# Side-chain preferences of a minibinder against ArsR

An arginine projects from a strand of the Burkholderiales regulatory protein ArsR, offering a positive charge at a site that also includes a helical patch of small, nonpolar residues. The designs modelled against this site are variants of a 67-residue minibinder. All structures and effects on binding are computed, not measured.

Target sequence: MEDEEVVRLLAALAQPHRLRAFRALVVAGPEGLTPGVLAEQLGLPAATLSFHLKEMLHAGLIGCTRDGRHLIYRADFVRMNTLLAFLTANCCAGQPCGLTPAGDLSCDCSVGTCADPTP

Starting binder sequence: SLADLLYFFADHIDDEDARRAVRSVIAEYERTGDLRAFKRAMRALQRRFPDTEEDIGWIISVAEEAN

Co-folded model of the target and the binder:
């Protein structure tokens, strides 16, 4: 994953409405959500949500597909997992550390038992 | 812009004739700023193209909230 793509993905998440929208789509999983249901869940006006959905789609955080007469938005789990792997690759100069995100890292995940990072 | 946002959602419409008609209404709205006429035309398109009801409904909501 290239640095420019990483910066784009992080910038797309760095906004409260976009973060909440992304998390709602993560919770919805492969089924995704329509813009109407997503707006209702987040309590956001349609124009506000629409602007952020466009930004997130262009950044590659989310995808959309048509399911009959419904337009369905979904989190891009593959790209998110790739981003997380990029951010944590070679952590602590290749030594174990206590970084433990929800996706399991290659670093030592045990809090209090993570090997001290070697400077 | 608002127009860019309206076109963004219009372009998700699969039916080519419906998409073209919706884009034409958006273009007219860009020229006039007449929200009432915009909503009237869009609701007529919802009736003509029933499978686009949700798509056009969302587009109407976006335009209403931007005004």
């Amino acid at each position: 994953m290239e640095d420019e793509e990483v910066v784009r993905l992080l910038a797309a998440l760095a906004q409260p409405h976009r973060l909440r929208a992304f998390r709602a789509l993560v919770v919805a999983g492969p089924e995704g959500l329509t813009p109407g249901v997503l707006a209702e869940q987040l309590g956001l006006p349609a124009a506000t949500l629409s602007f952020h959905l466009k930004e997130m789609l262009h950044a590659g955080l989310i995808g959309c597909t048509r399911d009959g007469r419904h337009l369905i938005y979904r989190a891009d789990f593959v790209r998110m997992n790739t981003l997380l792997a990029f951010l944590t690759a070679n952590c602590c100069a290749g030594q174990p550390c206590g970084l433990t995100p929800a996706g399991d890292l290659s670093c030592d995940c045990s809090v209090g038992t993570c090997a001290d990072p070697t400077p | 812009s608002l127009a860019d946002l309206l076109y963004f959602f219009a372009d998700h419409i699969d039916d080519e004739d419906a998409r073209r008609a919706v884009r034409s209404v958006i273009a007219e709205y860009e020229r006039t700023g007449d929200l009432r006429a915009f909503k009237r035309a869009m609701r007529a398109l919802q009736r003509r193209f029933p499978d686009t009801e949700e798509d056009i409904g969302w587009i109407i909501s976006v335009a209403e909230e931007a005004n």

In the starting complex, this arginine, target Arg66, forms salt bridges with binder Asp14 and Asp55. The binder's first helix presents Leu5, Phe8, Phe9 and His12 to the target, while its fourth presents Glu54, Asp55, Trp58, Val62 and Glu65. Each mutant is made from, and compared with, the best design so far, and all mutations are in the binder.

## 1. D4S

With D4S, predicted binding is essentially unchanged. Asp4, in the first helix, only grazes target Lys54, and serine does the same. The negative charge appears to contribute little at this peripheral position, despite the lysine nearby. The starting design is retained.

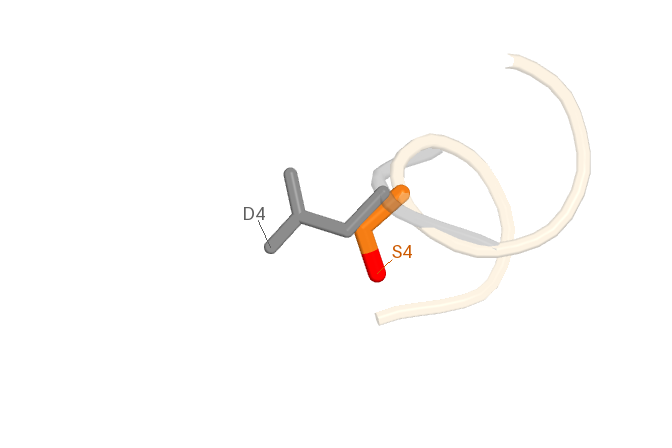
Close-up of D4S, with the old side chain gray and the new one orange; target residues, blue in other close-ups, are too distant to be drawn. Only one of the repeated predictions is pictured each time, with dashes for its possible hydrogen bonds; the description keeps to bonds found in a majority of the models.

## 2. E54V

E54V gives a predicted loss. Glu54, in the fourth helix, lies against target His70 and hydrogen-bonds to it. Valine is shorter and has no polar side-chain atoms, so loss of that bond is a likely cause, although the mutant cannot be placed reliably on the target. Glu54 stays.

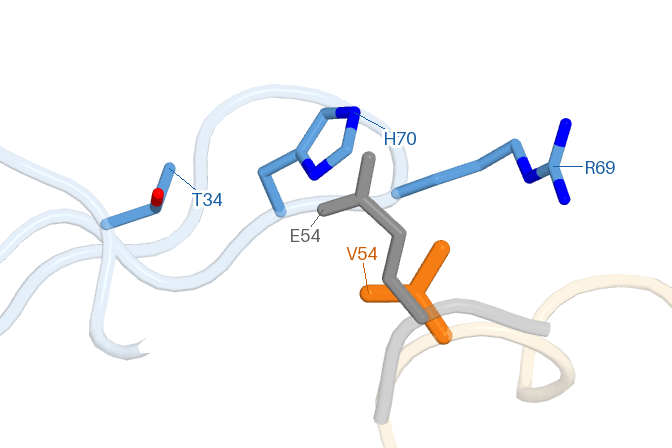
E54V with target Thr34, Arg69 and His70.

## 3. L5S

Predicted binding is weaker with L5S. Leu5 extends from the first helix to rest against target Ser50, Phe51 and Lys54. The serine mutant has no dependable modelled arrangement, but a small polar side chain would probably leave this surface, including the aromatic ring, poorly covered. Leucine is kept.

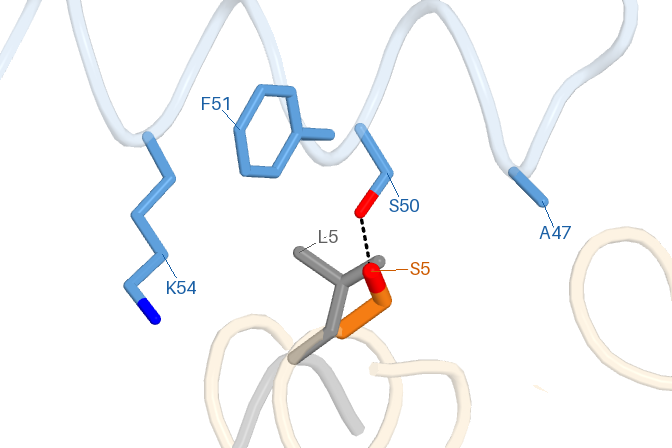
L5S beside target Ala47, Ser50, Phe51 and Lys54.

## 4. W58Y

W58Y produces a large predicted loss. Trp58, in the fourth helix, spreads across target Pro35, Gly36, Ala39, Ala46 and Leu49 and hydrogen-bonds to Ser50. These mostly small residues leave room for a broad indole ring. Tyrosine probably covers less of the patch and puts its polar group elsewhere, though its own contacts are uncertain. The mutation is dropped.

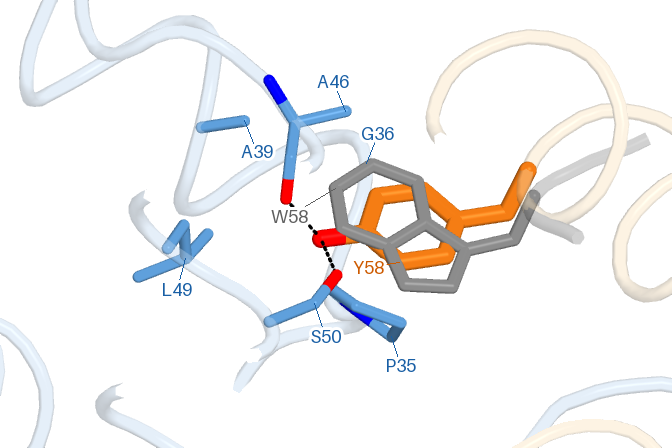
W58Y with target Pro35, Gly36, Ala39, Ala46, Leu49 and Ser50.

## 5. W58F

For W58F, predicted binding is much weaker. Phenylalanine keeps an aromatic face but lacks both tryptophan's breadth and a donor for target Ser50, and no reliable complex emerges. Together with the tyrosine result, this suggests that aromatic character alone does not satisfy the patch around target Gly36. Trp58 remains.

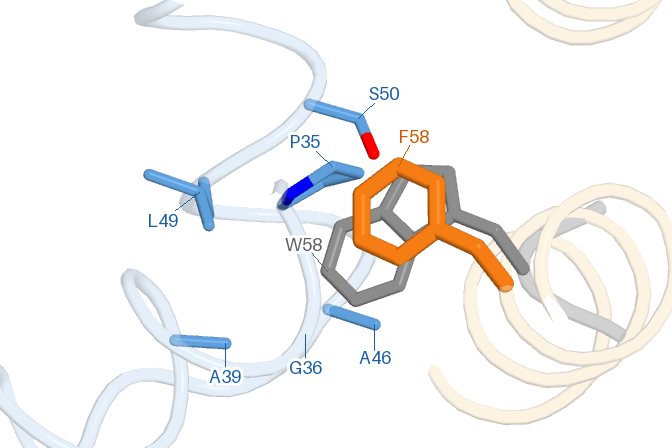
W58F with target Pro35, Gly36, Ala39, Ala46, Leu49 and Ser50.

## 6. F9H

F9H gives a predicted gain. Phe9, in the first helix, contacts target Ser50 and Tyr73. Histidine gives up the Tyr73 contact but stays against Ser50 and adds a hydrogen bond to it. A polar ring seems a better partner for this hydroxyl, even though binder Glu65 loses its bond to the backbone of target Ala47. F9H is carried forward.

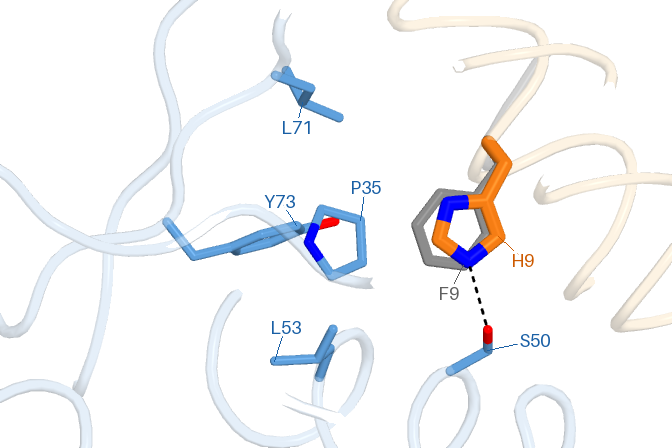
F9H among target Pro35, Ser50, Leu53, Leu71 and Tyr73.

## 7. E65I

With E65I, predicted binding is sharply reduced. Glu65, near the end of the fourth helix, touches target Pro45 and Ala46 and hydrogen-bonds to the Ala46 backbone. Isoleucine's side chain cannot make that bond, and its branching may fit poorly at the start of the target helix. Both explanations are inferences, since the mutant's placement is uncertain. It is set aside.

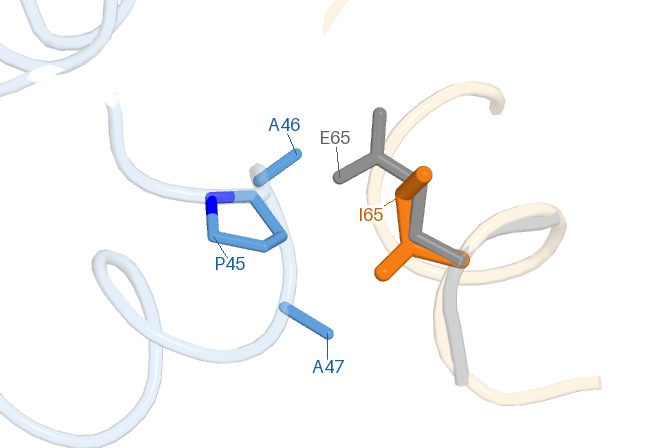
E65I beside target Pro45, Ala46 and Ala47.

## 8. F8D + D55W

The double mutant F8D + D55W shows a large predicted loss. Phe8, in the first helix, lies against target Lys54 and Leu57, while Asp55, in the fourth, pairs with target Arg66. The mutations replace a nonpolar ring with a charge and a salt-bridging acid with a bulky ring. Either could be harmful, and their effects cannot be separated here. No trustworthy bound structure results, and neither is kept.

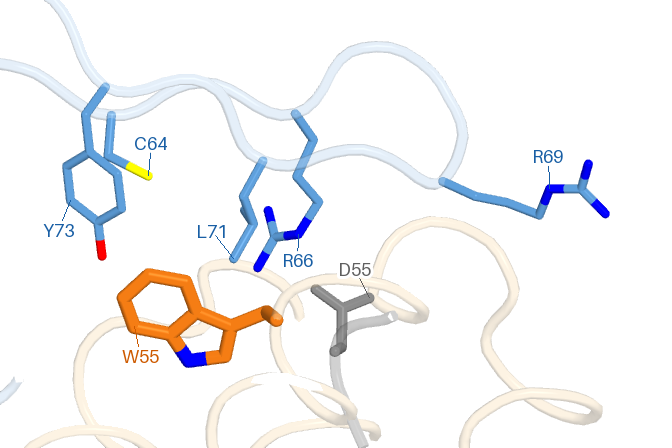
The D55W mutation with target Cys64, Arg66, Arg69, Leu71 and Tyr73.

## 9. T52Y

Predicted binding is stronger with T52Y. Thr52 sits in the loop before the fourth helix and makes no persistent contact with the target, whereas tyrosine reaches target Arg66. Aromatic rings often associate favorably with arginine's flat, charged group, which may explain the benefit. The best design so far now carries F9H + T52Y.

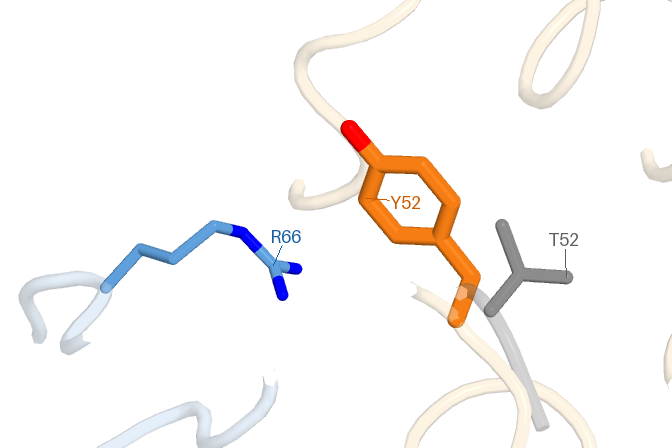
T52Y next to target Arg66.

## 10. H12L + E65S

With H12L + E65S, predicted binding is improved. In the first helix, Leu12 preserves histidine's contact with target Leu71 and its backbone hydrogen bond to Arg66. In the fourth, Ser65 lacks glutamate's contact with target Pro45 but sits against Ala46 and Ala47, hydrogen-bonding to the backbone of each. Binder Val62 also gains contact with target Ser50.

A short polar side chain may let the fourth helix settle closer to the target, but neither mutation is tested alone, so the credit belongs to the pair. Both are carried forward.

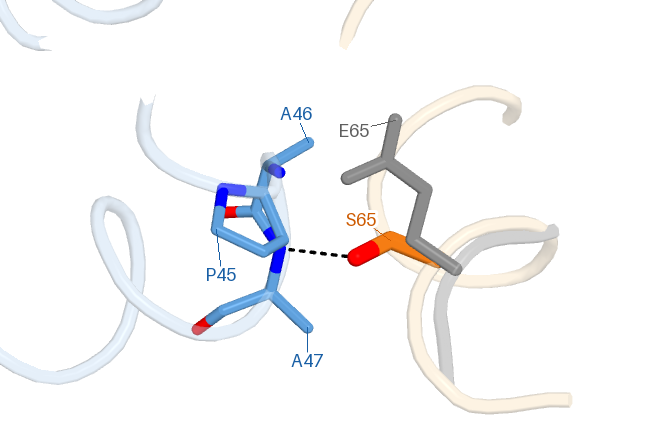
The E65S mutation with target Pro45, Ala46 and Ala47.

## 11. L12M

L12M leaves predicted binding about the same. Methionine maintains the contact with target Leu71 and the backbone bond to Arg66, and also reaches Cys64. The extra reach brings no evident advantage, suggesting that either nonpolar side chain covers this strand surface adequately. Leu12 stays.

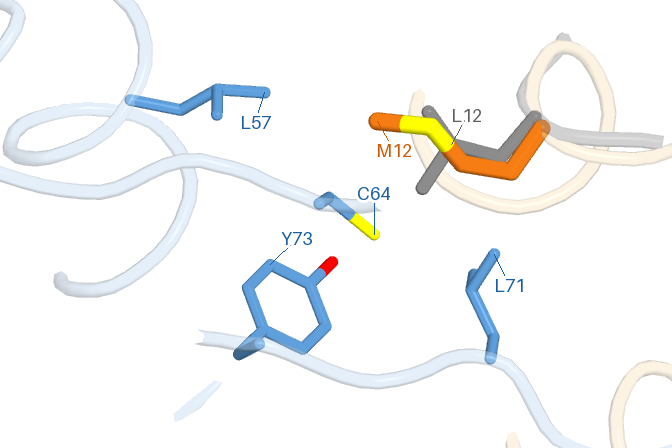
L12M among target Leu57, Cys64, Leu71 and Tyr73.

## 12. F8E

F8E results in a predicted loss. Glutamate still touches target Lys54 and adds a hydrogen bond to His58, but the contact that phenylalanine makes with Leu57 disappears. Across the interface, binder Ser65 loses its bond to the target Ala46 backbone and its packing against Ala47. The new polar interaction apparently cannot replace nonpolar coverage, and the binder may shift as a result. Phe8 is retained.

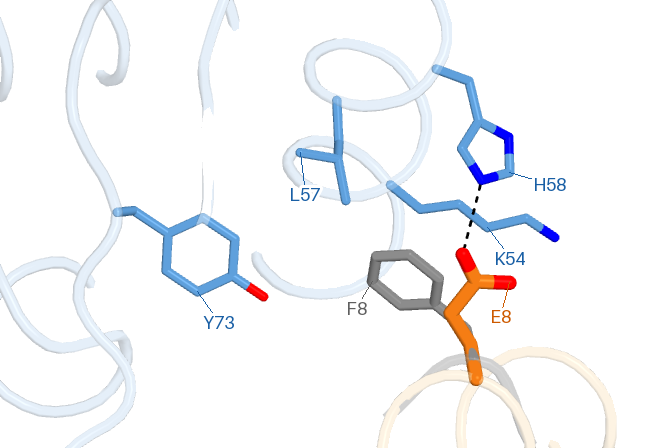
F8E with target Lys54, Leu57, His58 and Tyr73.

## 13. D55A

Predicted binding is greatly reduced by D55A. The salt bridge to target Arg66 is gone, and alanine makes no lasting contact. Binder Leu12 also loses its interactions with target Arg66 and Leu71, and a salt bridge from binder Asp51 to target Arg69 breaks.

Binder Glu53 now pairs with Arg69, and binder Glu54 bonds to the target Leu71 backbone, but these do not compensate. The spread of changes suggests that Asp55 helps position this whole side of the interface, and it is kept.

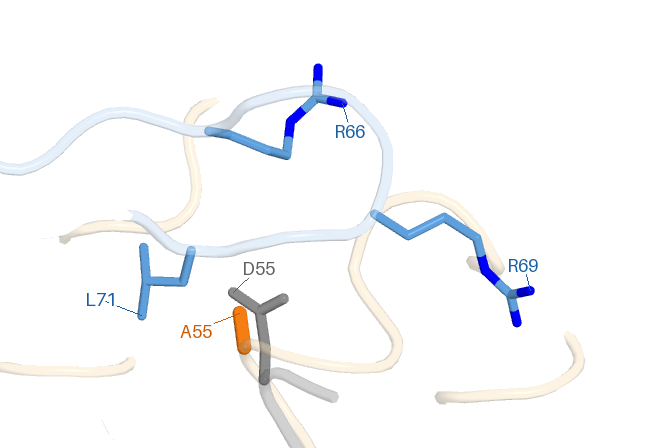
D55A beside target Arg66, Arg69 and Leu71.

## 14. W58L

W58L weakens predicted binding. Where tryptophan spans target Pro35, Gly36, Ala39, Ala46 and Leu49, leucine reaches only Pro35. Further along the helix, binder Val62 parts from target Ser50, and binder Ser65 loses its bond to Ala46 and its packing against Ala47. As with the aromatic replacements, a smaller side chain seems unable to fill the patch. Tryptophan stays.

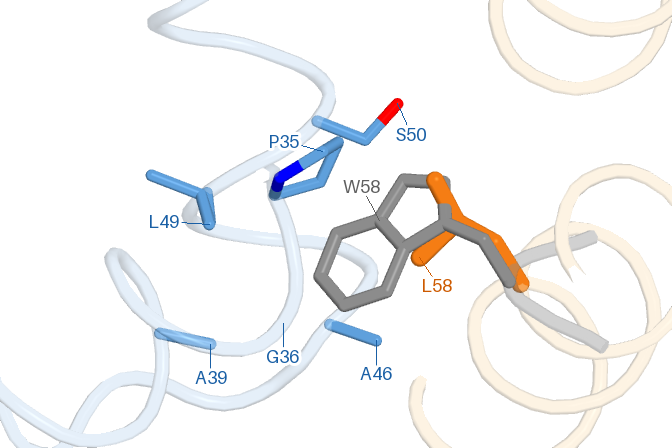
W58L with target Pro35, Gly36, Ala39, Ala46, Leu49 and Ser50.

## 15. R20K

With R20K, predicted binding is effectively unchanged. Neither arginine nor lysine engages the target consistently from this position in the second helix, and the charge is conserved. Binder Leu5 loses contact with target Ser50, with no apparent cost or obvious link to the mutation. Arg20 is retained.

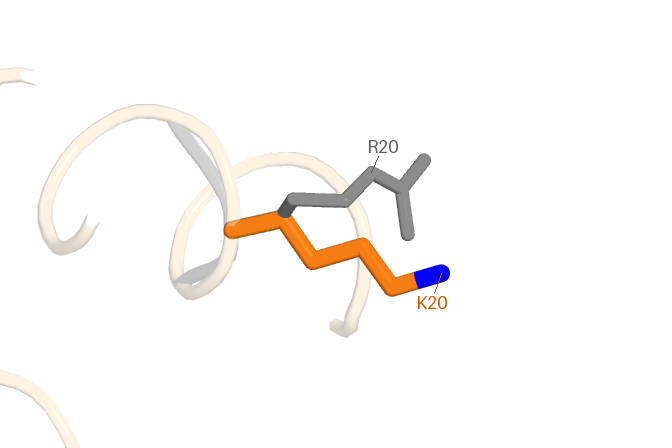
R20K, with no target residue near enough to be drawn.

## 16. S65K

S65K causes a large predicted loss. Lysine touches target Pro45 and Ala46 but does not reproduce serine's bonds to the Ala46 and Ala47 backbone, and binder Leu5 loses contact with target Ser50. The start of a helix typically exposes backbone NH groups, which favor hydrogen-bond acceptors and disfavor positive charge. That would explain why serine and glutamate suit this position better than lysine or isoleucine. Ser65 remains.

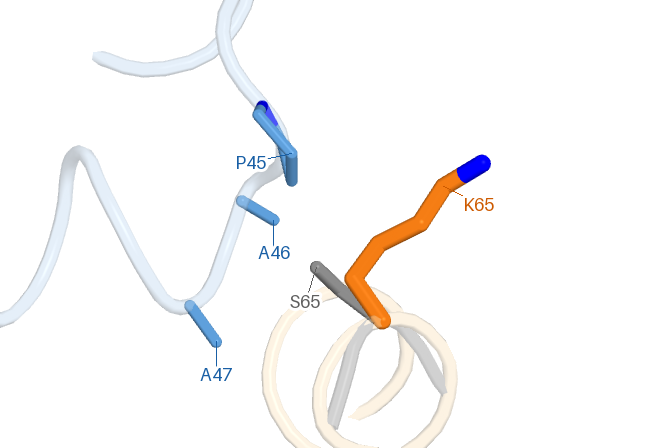
S65K beside target Pro45, Ala46 and Ala47.

## Final design

The best design overall carries F9H + H12L + T52Y + E65S. Its predicted binding is much stronger than that of the starting design, and its interface is modelled with confidence.

Final binder sequence: SLADLLYFHADLIDDEDARRAVRSVIAEYERTGDLRAFKRAMRALQRRFPDYEEDIGWIISVAESAN

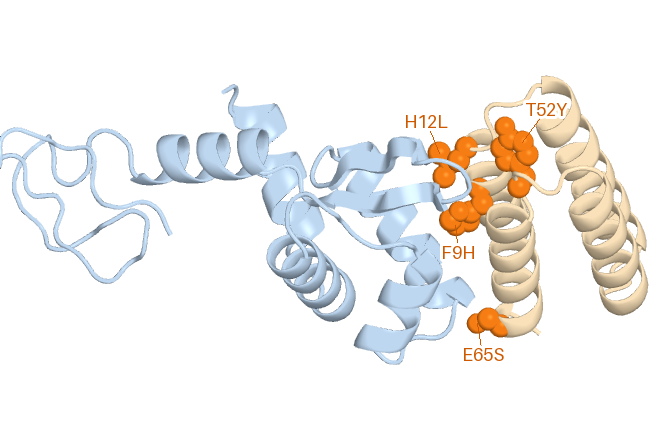
The whole final complex, with the target pale blue, the binder pale orange and side chains that differ from the start as orange spheres.

## What this target wants from a binder

On the target's helical surface, the predictions favor broad nonpolar coverage. Binder Trp58 spans the patch around target Gly36, with binder Val62 alongside, while binder Leu5 and Phe8 cover target Phe51, Lys54 and Leu57. Polar groups are favored where they meet a specific partner: histidine at binder position 9 for target Ser50, and a hydrogen-bond acceptor such as serine at position 65 for the backbone of target Ala46 and Ala47.

Around the target's strands, the predictions favor acidic side chains supported by packing. Target Arg66 pairs with binder Asp55 and is flanked by binder Tyr52, while binder Glu54 bonds to target His70. Binder Asp14 and Asp51 add modelled salt bridges to target Arg66 and Arg69, respectively, though neither is tested by mutation. Leucine and methionine serve about equally at position 12, and the changes tried at positions 4 and 20 make little difference.

The predictions argue against shrinking Trp58, removing the acid at position 54 or 55, making position 5 small and polar, making position 8 acidic, or placing a bulky nonpolar or positively charged side chain at position 65.